Researcher: The target is PqqD, the pyrroloquinoline quinone biosynthesis peptide chaperone from Alphaproteobacteria: MTAQAPIGSDSKPRLPRGVRLKYDETRGEWLLLAPERVIKLDSIAVEILKRCDGNAGFDAIVDDLVAQFSAERGRVETDVRALLGELAAKRMVDL

The starting minibinder is: ESVAKKIFAEQLELYLRLFDEEELEEFFEYMLGPEGFERYRRRLRGRRDVEAIAEELARRYERRA

Backbone model:
């Protein structure tokens, strides 16, 4: 029954070793590259992952995105949680 | 597992285009482990050597898939 622990306010997401956020100038798109996986990112995912530097807590990331995009916090929190949860399951982000 | 290795082989050109030599070395160490990577360390003298090793690994994984 126990899922992965929820992303708490003291979580400080970061990209693990070997996982990199890269802009592909040839195709004009952002990619998250890992040893065995490549994911194309939309602009919101890019903004979330840019803030995953191991220093910013989950709430700080959400608050900064809310301010930058003038968006409803509940919605931003849901999107950040969904993306980071998905990527953590794929070992493309450390929480 | 075999699906993940097939994806690596299919995406090799992208990794070679977007990663620098240090990032590719981290990639190799991740995949091979520190002991497996040590076998290649002396060969990692330049971009062509890094590319040759990457291609070798991609072929190995493609054959297994």
């Amino acid at each position: 029954m126990t899922a992965q622990a929820p992303i708490g306010s003291d979580s400080k997401p970061r990209l693990p070793r070997g996982v990199r956020l890269k802009y592909d100038e040839t195709r004009g798109e952002w990619l998250l590259l890992a040893p065995e996986r490549v994911i194309k990112l939309d602009s919101i995912a890019v903004e979330i992952l840019k803030r995953c530097d191991g220093n910013a807590g989950f709430d700080a990331i959400v608050d900064d995105l809310v301010a930058q995009f003038s968006a409803e916090r509940g919605r931003v929190e849901t999107d950040v949680r969904a993306l980071l949860g998905e990527l953590a399951a794929k070992r493309m982000v450390d929480l | 597992e075999s699906v993940a290795k097939k994806i690596f082989a299919e995406q090799l050109e992208l990794y070679l285009r977007l990663f620098d030599e240090e990032e590719l070395e981290e990639f190799f160490e991740y995949m091979l482990g520190p002991e497996g990577f040590e076998r290649y360390r002396r060969r990692l003298r330049g971009r062509r050597d890094v590319e040759a090793i990457a291609e070798e690994l991609a072929r190995r994984y493609e054959r297994r898939a």

Modeller: All structures and binding effects here are computed, and none is measured.

Researcher: Tighter or looser binding after the binder edits K5Y, L18Y and E23Q?

Modeller: Looser, by prediction, so the start remains the parent sequence. Binder L18, in helix 1, lies against target K22, D24 and L33, while E23, in helix 2, forms salt bridges with target R20 and K22. Binder K5 has no stable contact. The candidate has no reliable pose, but glutamine gives up the charge behind those bridges, and tyrosine may crowd the leucine's site.

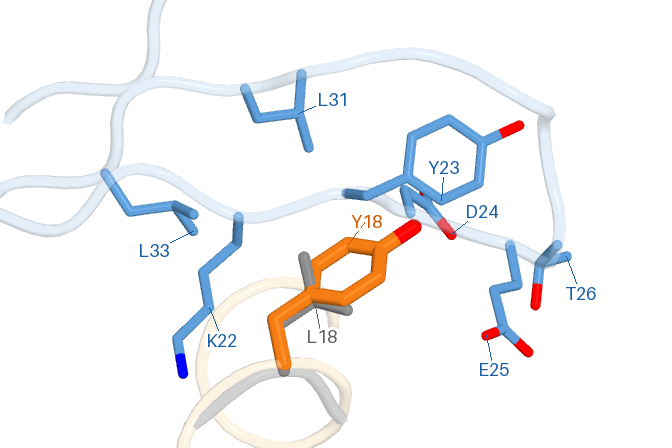
L18Y is overlaid on the earlier pose near target K22, D24 and L33, with the old side chain gray, the new one orange and target residues blue. The close-ups each come from a single predicted structure, whose polar contacts are dashed; the description keeps to bonds found in a majority of the models.

Researcher: Could L14R, R17L and M31F give the binder a tighter hold?

Modeller: No, a looser hold is predicted, and the edits are dropped. Binder L14 covers target L31 and L33, binder R17 pairs with target D24, and binder M31 has no lasting contact. The new placement is uncertain. Plausibly, it is costly to put a charge on a hydrophobic patch while removing a salt bridge beside it.

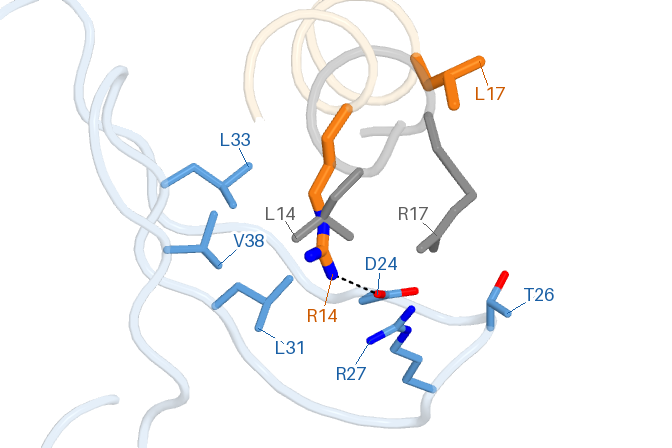
L14R and R17L are shown with target D24, T26, L31 and L33.

Researcher: What is the expected outcome of Q11N and Y15I?

Modeller: Probably improved binding in the prediction, and both enter the parent sequence. In binder helix 1, Q11 has no steady partner, whereas the shorter N11 hydrogen bonds to the backbone of target P35 and rests against P35 and V38. Binder I15 meets target P35, giving up tyrosine's contact with target L33 and its bond to the A34 backbone. Binder F8 also gains target P35 and E36, though binder L14 and Y30 lose some packing. A better fit around this target loop may explain the gain.

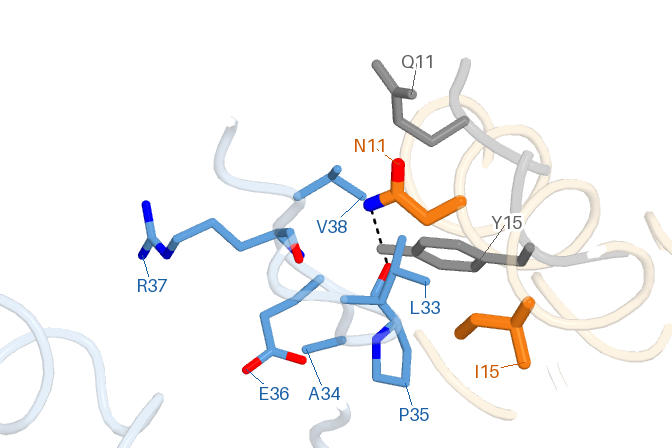
Y15I and Q11N appear beside target L33, A34, P35 and V38.

Researcher: Would I7V, L14E, L18H and F27Y likely compromise the hold?

Modeller: Yes, the predicted loss is large, so none is kept. In the parent sequence, L14 and L18 share target L33, F27 lies on target G18 and P35, and I7 only grazes the target. No dependable pose emerges, but glutamate and histidine seem poor substitutes for leucines covering a hydrophobic strand residue.

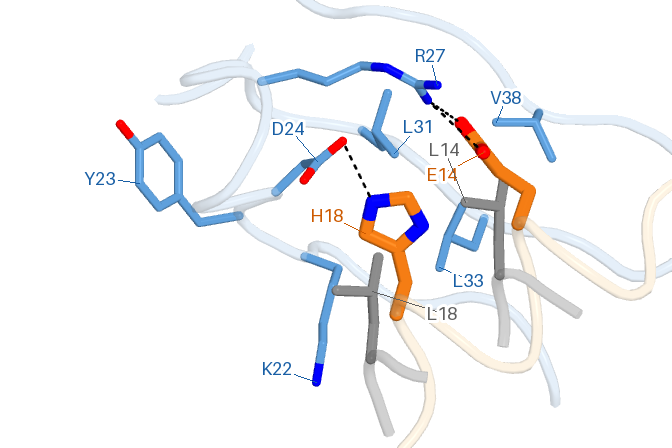
L18H and L14E are drawn with target K22, D24, L33 and V38.

Researcher: Is the candidate with I7L, N11Y and F19L an upgrade?

Modeller: No, a predicted downgrade, and it is set aside. Its placement is unresolved, but tyrosine is probably too long to reproduce the bond from binder N11 to the target P35 backbone. Leucine may also cover target R20, K22 and L33 less well than F19 does from the binder's loop. Binder I7 has little contact to lose.

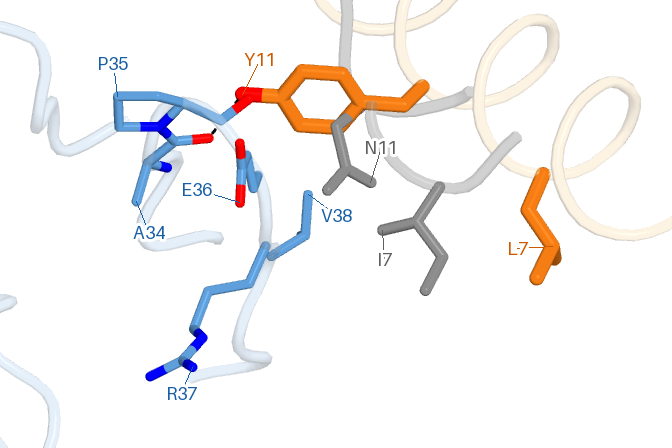
N11Y and I7L are shown near target P35, E36 and V38.

Researcher: Tighter or looser after L18F and Y61P?

Modeller: Looser in the prediction, so the parent sequence stands. Phenylalanine adds bulk where binder L18 meets target K22, D24 and L33. Proline removes the ring that binder Y61 sets against target E36 and could disrupt helix 4. Either might be responsible, and there is no trustworthy pose to consult.

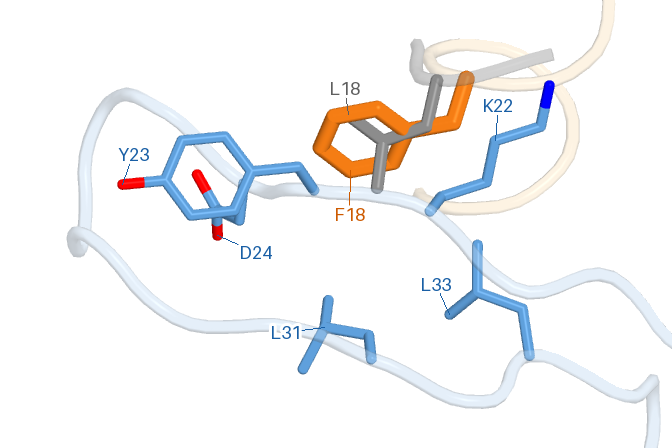
L18F appears with target K22, D24 and L33.

Researcher: Could N11T, L14I and F19L tighten the hold?

Modeller: No, the computed hold is looser, and they are not kept. No clear pose emerges. Threonine may not reach the target P35 backbone as binder N11 does, and the other edits reshape binder side chains that both touch target L33.

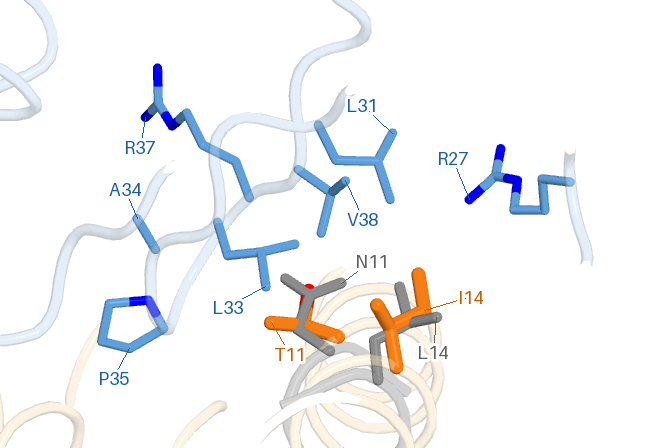
N11T and L14I are drawn with target L33, P35 and V38.

Researcher: What is the expected outcome of L18K, E26Q and Y61F?

Modeller: Greatly diminished binding is expected, and they are discarded. With the pose uncertain, the explanation is an inference: lysine brings positive charge close to target K22, while glutamine removes the salt bridge from binder E26 to target R20. Y61F also deletes a hydroxyl from the ring beside target E36.

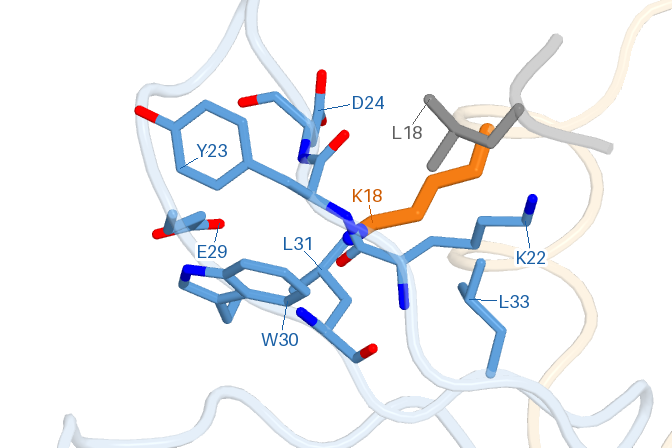
L18K is overlaid on the earlier pose near target K22, D24 and L33.

Researcher: Would E1Q, F27Y and Y61W likely compromise the hold?

Modeller: Unlikely; the modelled hold tightens, and all three are carried forward. In binder helix 2, Y27 keeps phenylalanine's contact with target P35 and adds a hydrogen bond to the target A34 backbone. Binder Q1 now brushes target E36, while W61 loses the tyrosine's contact there. The pose shifts, bringing binder V3, A4 and I7 onto that target loop as F8 leaves it and N11 loses its bond. The added hydroxyl may help, but no edit is isolated.

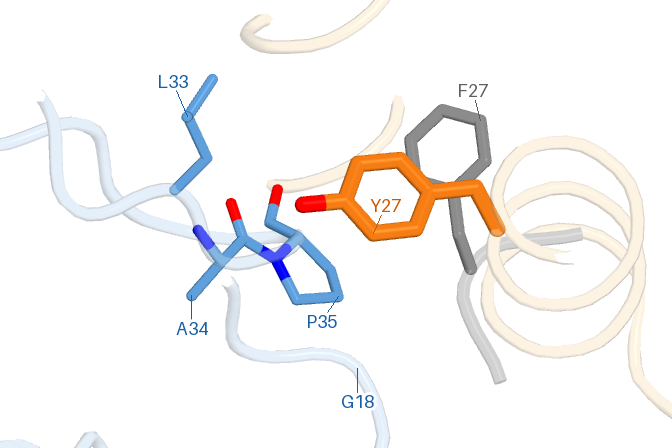
F27Y is shown with target G18, A34 and P35, with the old binder laid onto the new pose.

Researcher: Are L12I, Y30E and A65Q an upgrade?

Modeller: Yes, a predicted upgrade, giving a new parent sequence. Binder Y30 lies against target P35 and E36, bonding to the latter. E30 instead forms a salt bridge with target R20 and meets target R17 through packing and a backbone hydrogen bond, so an acid seems suited to these arginines. The binder's terminal Q65 gains a hydrogen bond to target R91, while position 12 stays out of contact. The pose shifts again, restoring the binder's F8 contacts and N11 bond.

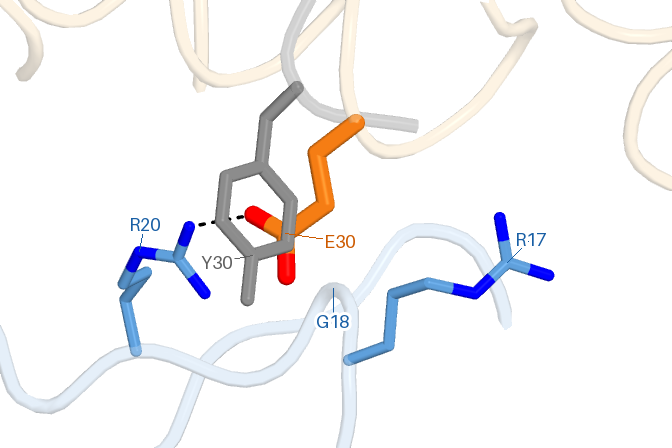
Y30E appears with target R17, G18 and R20, with the old binder laid onto the new pose.

Researcher: Tighter or looser after A4L, L14I, D20S and R63A?

Modeller: Tighter, as modelled, and all are retained. Only binder position 14 steadily touches the target, where isoleucine keeps target L33 but loses V38. Some contacts elsewhere disappear too, including the bond from binder R17 to target T26. The contacts do not explain this gain.

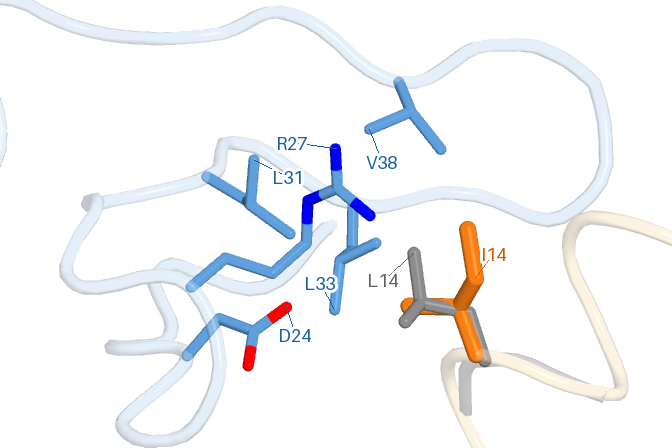
L14I is drawn beside target L31, L33 and V38.

Researcher: Could V3E, E38R and D49G give a tighter hold?

Modeller: Yes, a tighter hold is predicted, so they join the parent sequence. These binder positions, in helices 1, 3 and 4, have no stable target contact before or after. An effect on the binder's own fold is possible, but the interface offers no explanation.

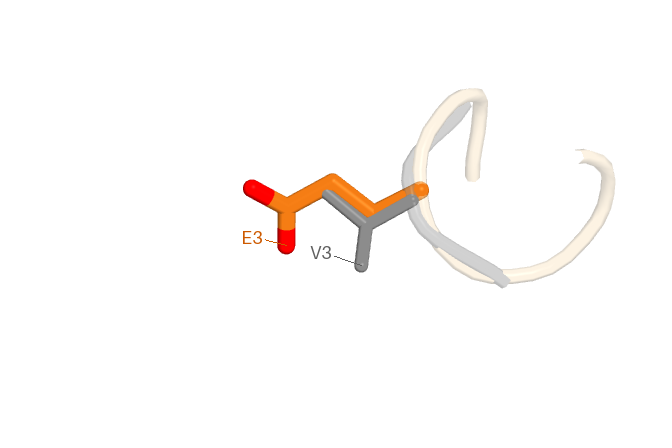
V3E is shown with no target residue close enough to draw.

Researcher: What is the expected outcome of F8L and E30Q?

Modeller: Much diminished binding is predicted, so neither stays. Binder F8 rests on target P35 and E36, whereas L8 finds no steady partner. Binder Q30 loses the salt bridge to target R20 and the backbone bond to target R17, and only skims the surface. Binder N11 also loses target P35, and I14 moves from target L33 to R27. The ring, the charge or both may anchor the wider interface.

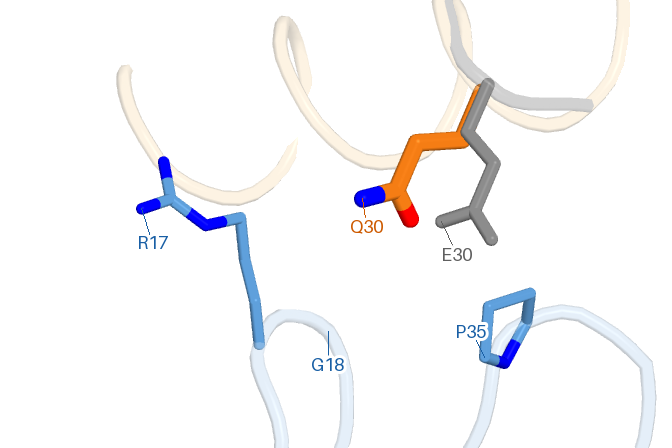
E30Q appears with target R17, G18 and P35, with the old binder laid onto the new pose.

Researcher: Would E10R and E21D likely compromise the hold?

Modeller: Unlikely; the predicted hold stays about the same, and the parent sequence is unchanged. Neither binder position, in helix 1 or 2, engages the target before or after, which may be why even a charge reversal is tolerated.

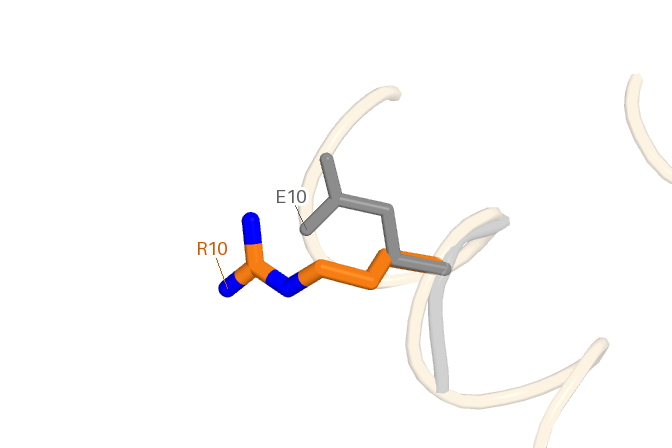
E10R is shown with no target residue near enough to include.

Researcher: Are I7Y, I15E and R17K an upgrade?

Modeller: No, a large predicted downgrade, and they are left out. The pose is unreliable, but glutamate puts a charge where binder I15 covers the hydrophobic target L33 and P35. Lysine may pair with target D24 differently from binder R17, and tyrosine adds bulk where I7 just reaches target P35 and E36.

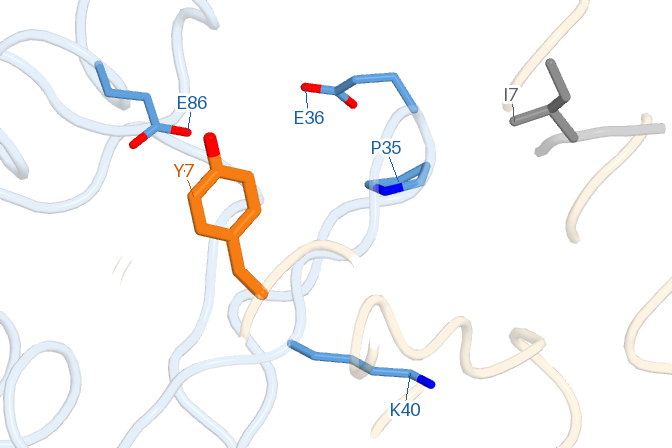
I7Y is overlaid on the earlier pose near target P35, E36, K40 and E86.

Researcher: Tighter or looser after R43A and A52E?

Modeller: Neither, really, in the prediction, so they are not adopted. These positions in binder helices 3 and 4 make no lasting target contact with either the old or the new side chains.

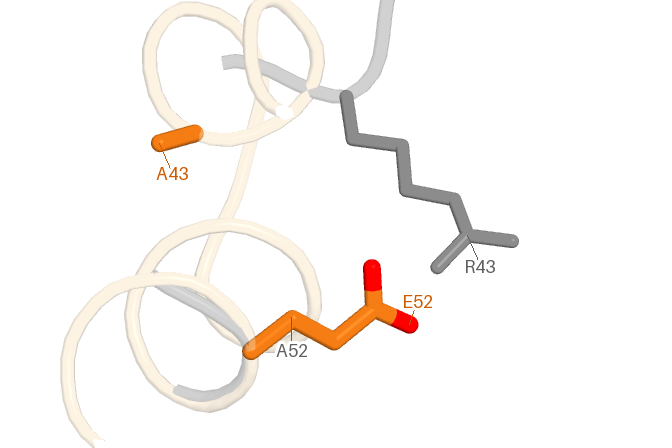
R43A and A52E are shown with the old binder laid onto the new pose and no target residue close enough to draw.

Researcher: Which design is best overall?

Modeller: The candidate that adds V3E, E38R and D49G to the earlier retained edits. It has a confidently modelled interface and is predicted to bind far better than the start: QSELKKIFAENIEIILRLFSEEELEEYFEEMLGPEGFRRYRRRLRGRRGVEAIAEELARRWEARQ

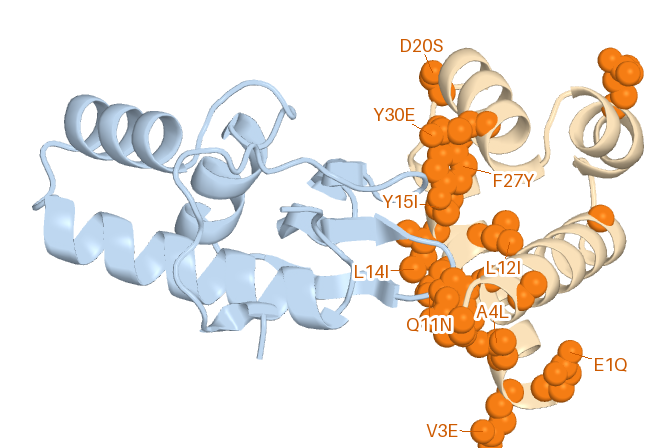
The final complex has the target pale blue, the binder pale orange and side chains that differ from the start as orange spheres.

Researcher: What does this target want from a binder?

Modeller: The predictions favor hydrophobic cover for target L33 and P35, supplied by binder F8, I14, I15, F19 and M31. Beside it, they favor polar groups that reach the target backbone: binder N11 bonds to target P35, and Y27, in the final pose, to target G18. Complementary charges flank this patch, with binder R17 at target D24, binder E23 at target K22 and binder E30 at target R20. Binder W61 ends up against target E36, and Q65 bonds to target R91.

Because the edits come in groups, warnings about single residues are tentative. Still, the predictions favor keeping leucine at binder position 18, asparagine at 11 and phenylalanine at 8 and 19. They disfavor charges at 14, 15 and 18, and neutralizing the binder acids that face target R20 and K22.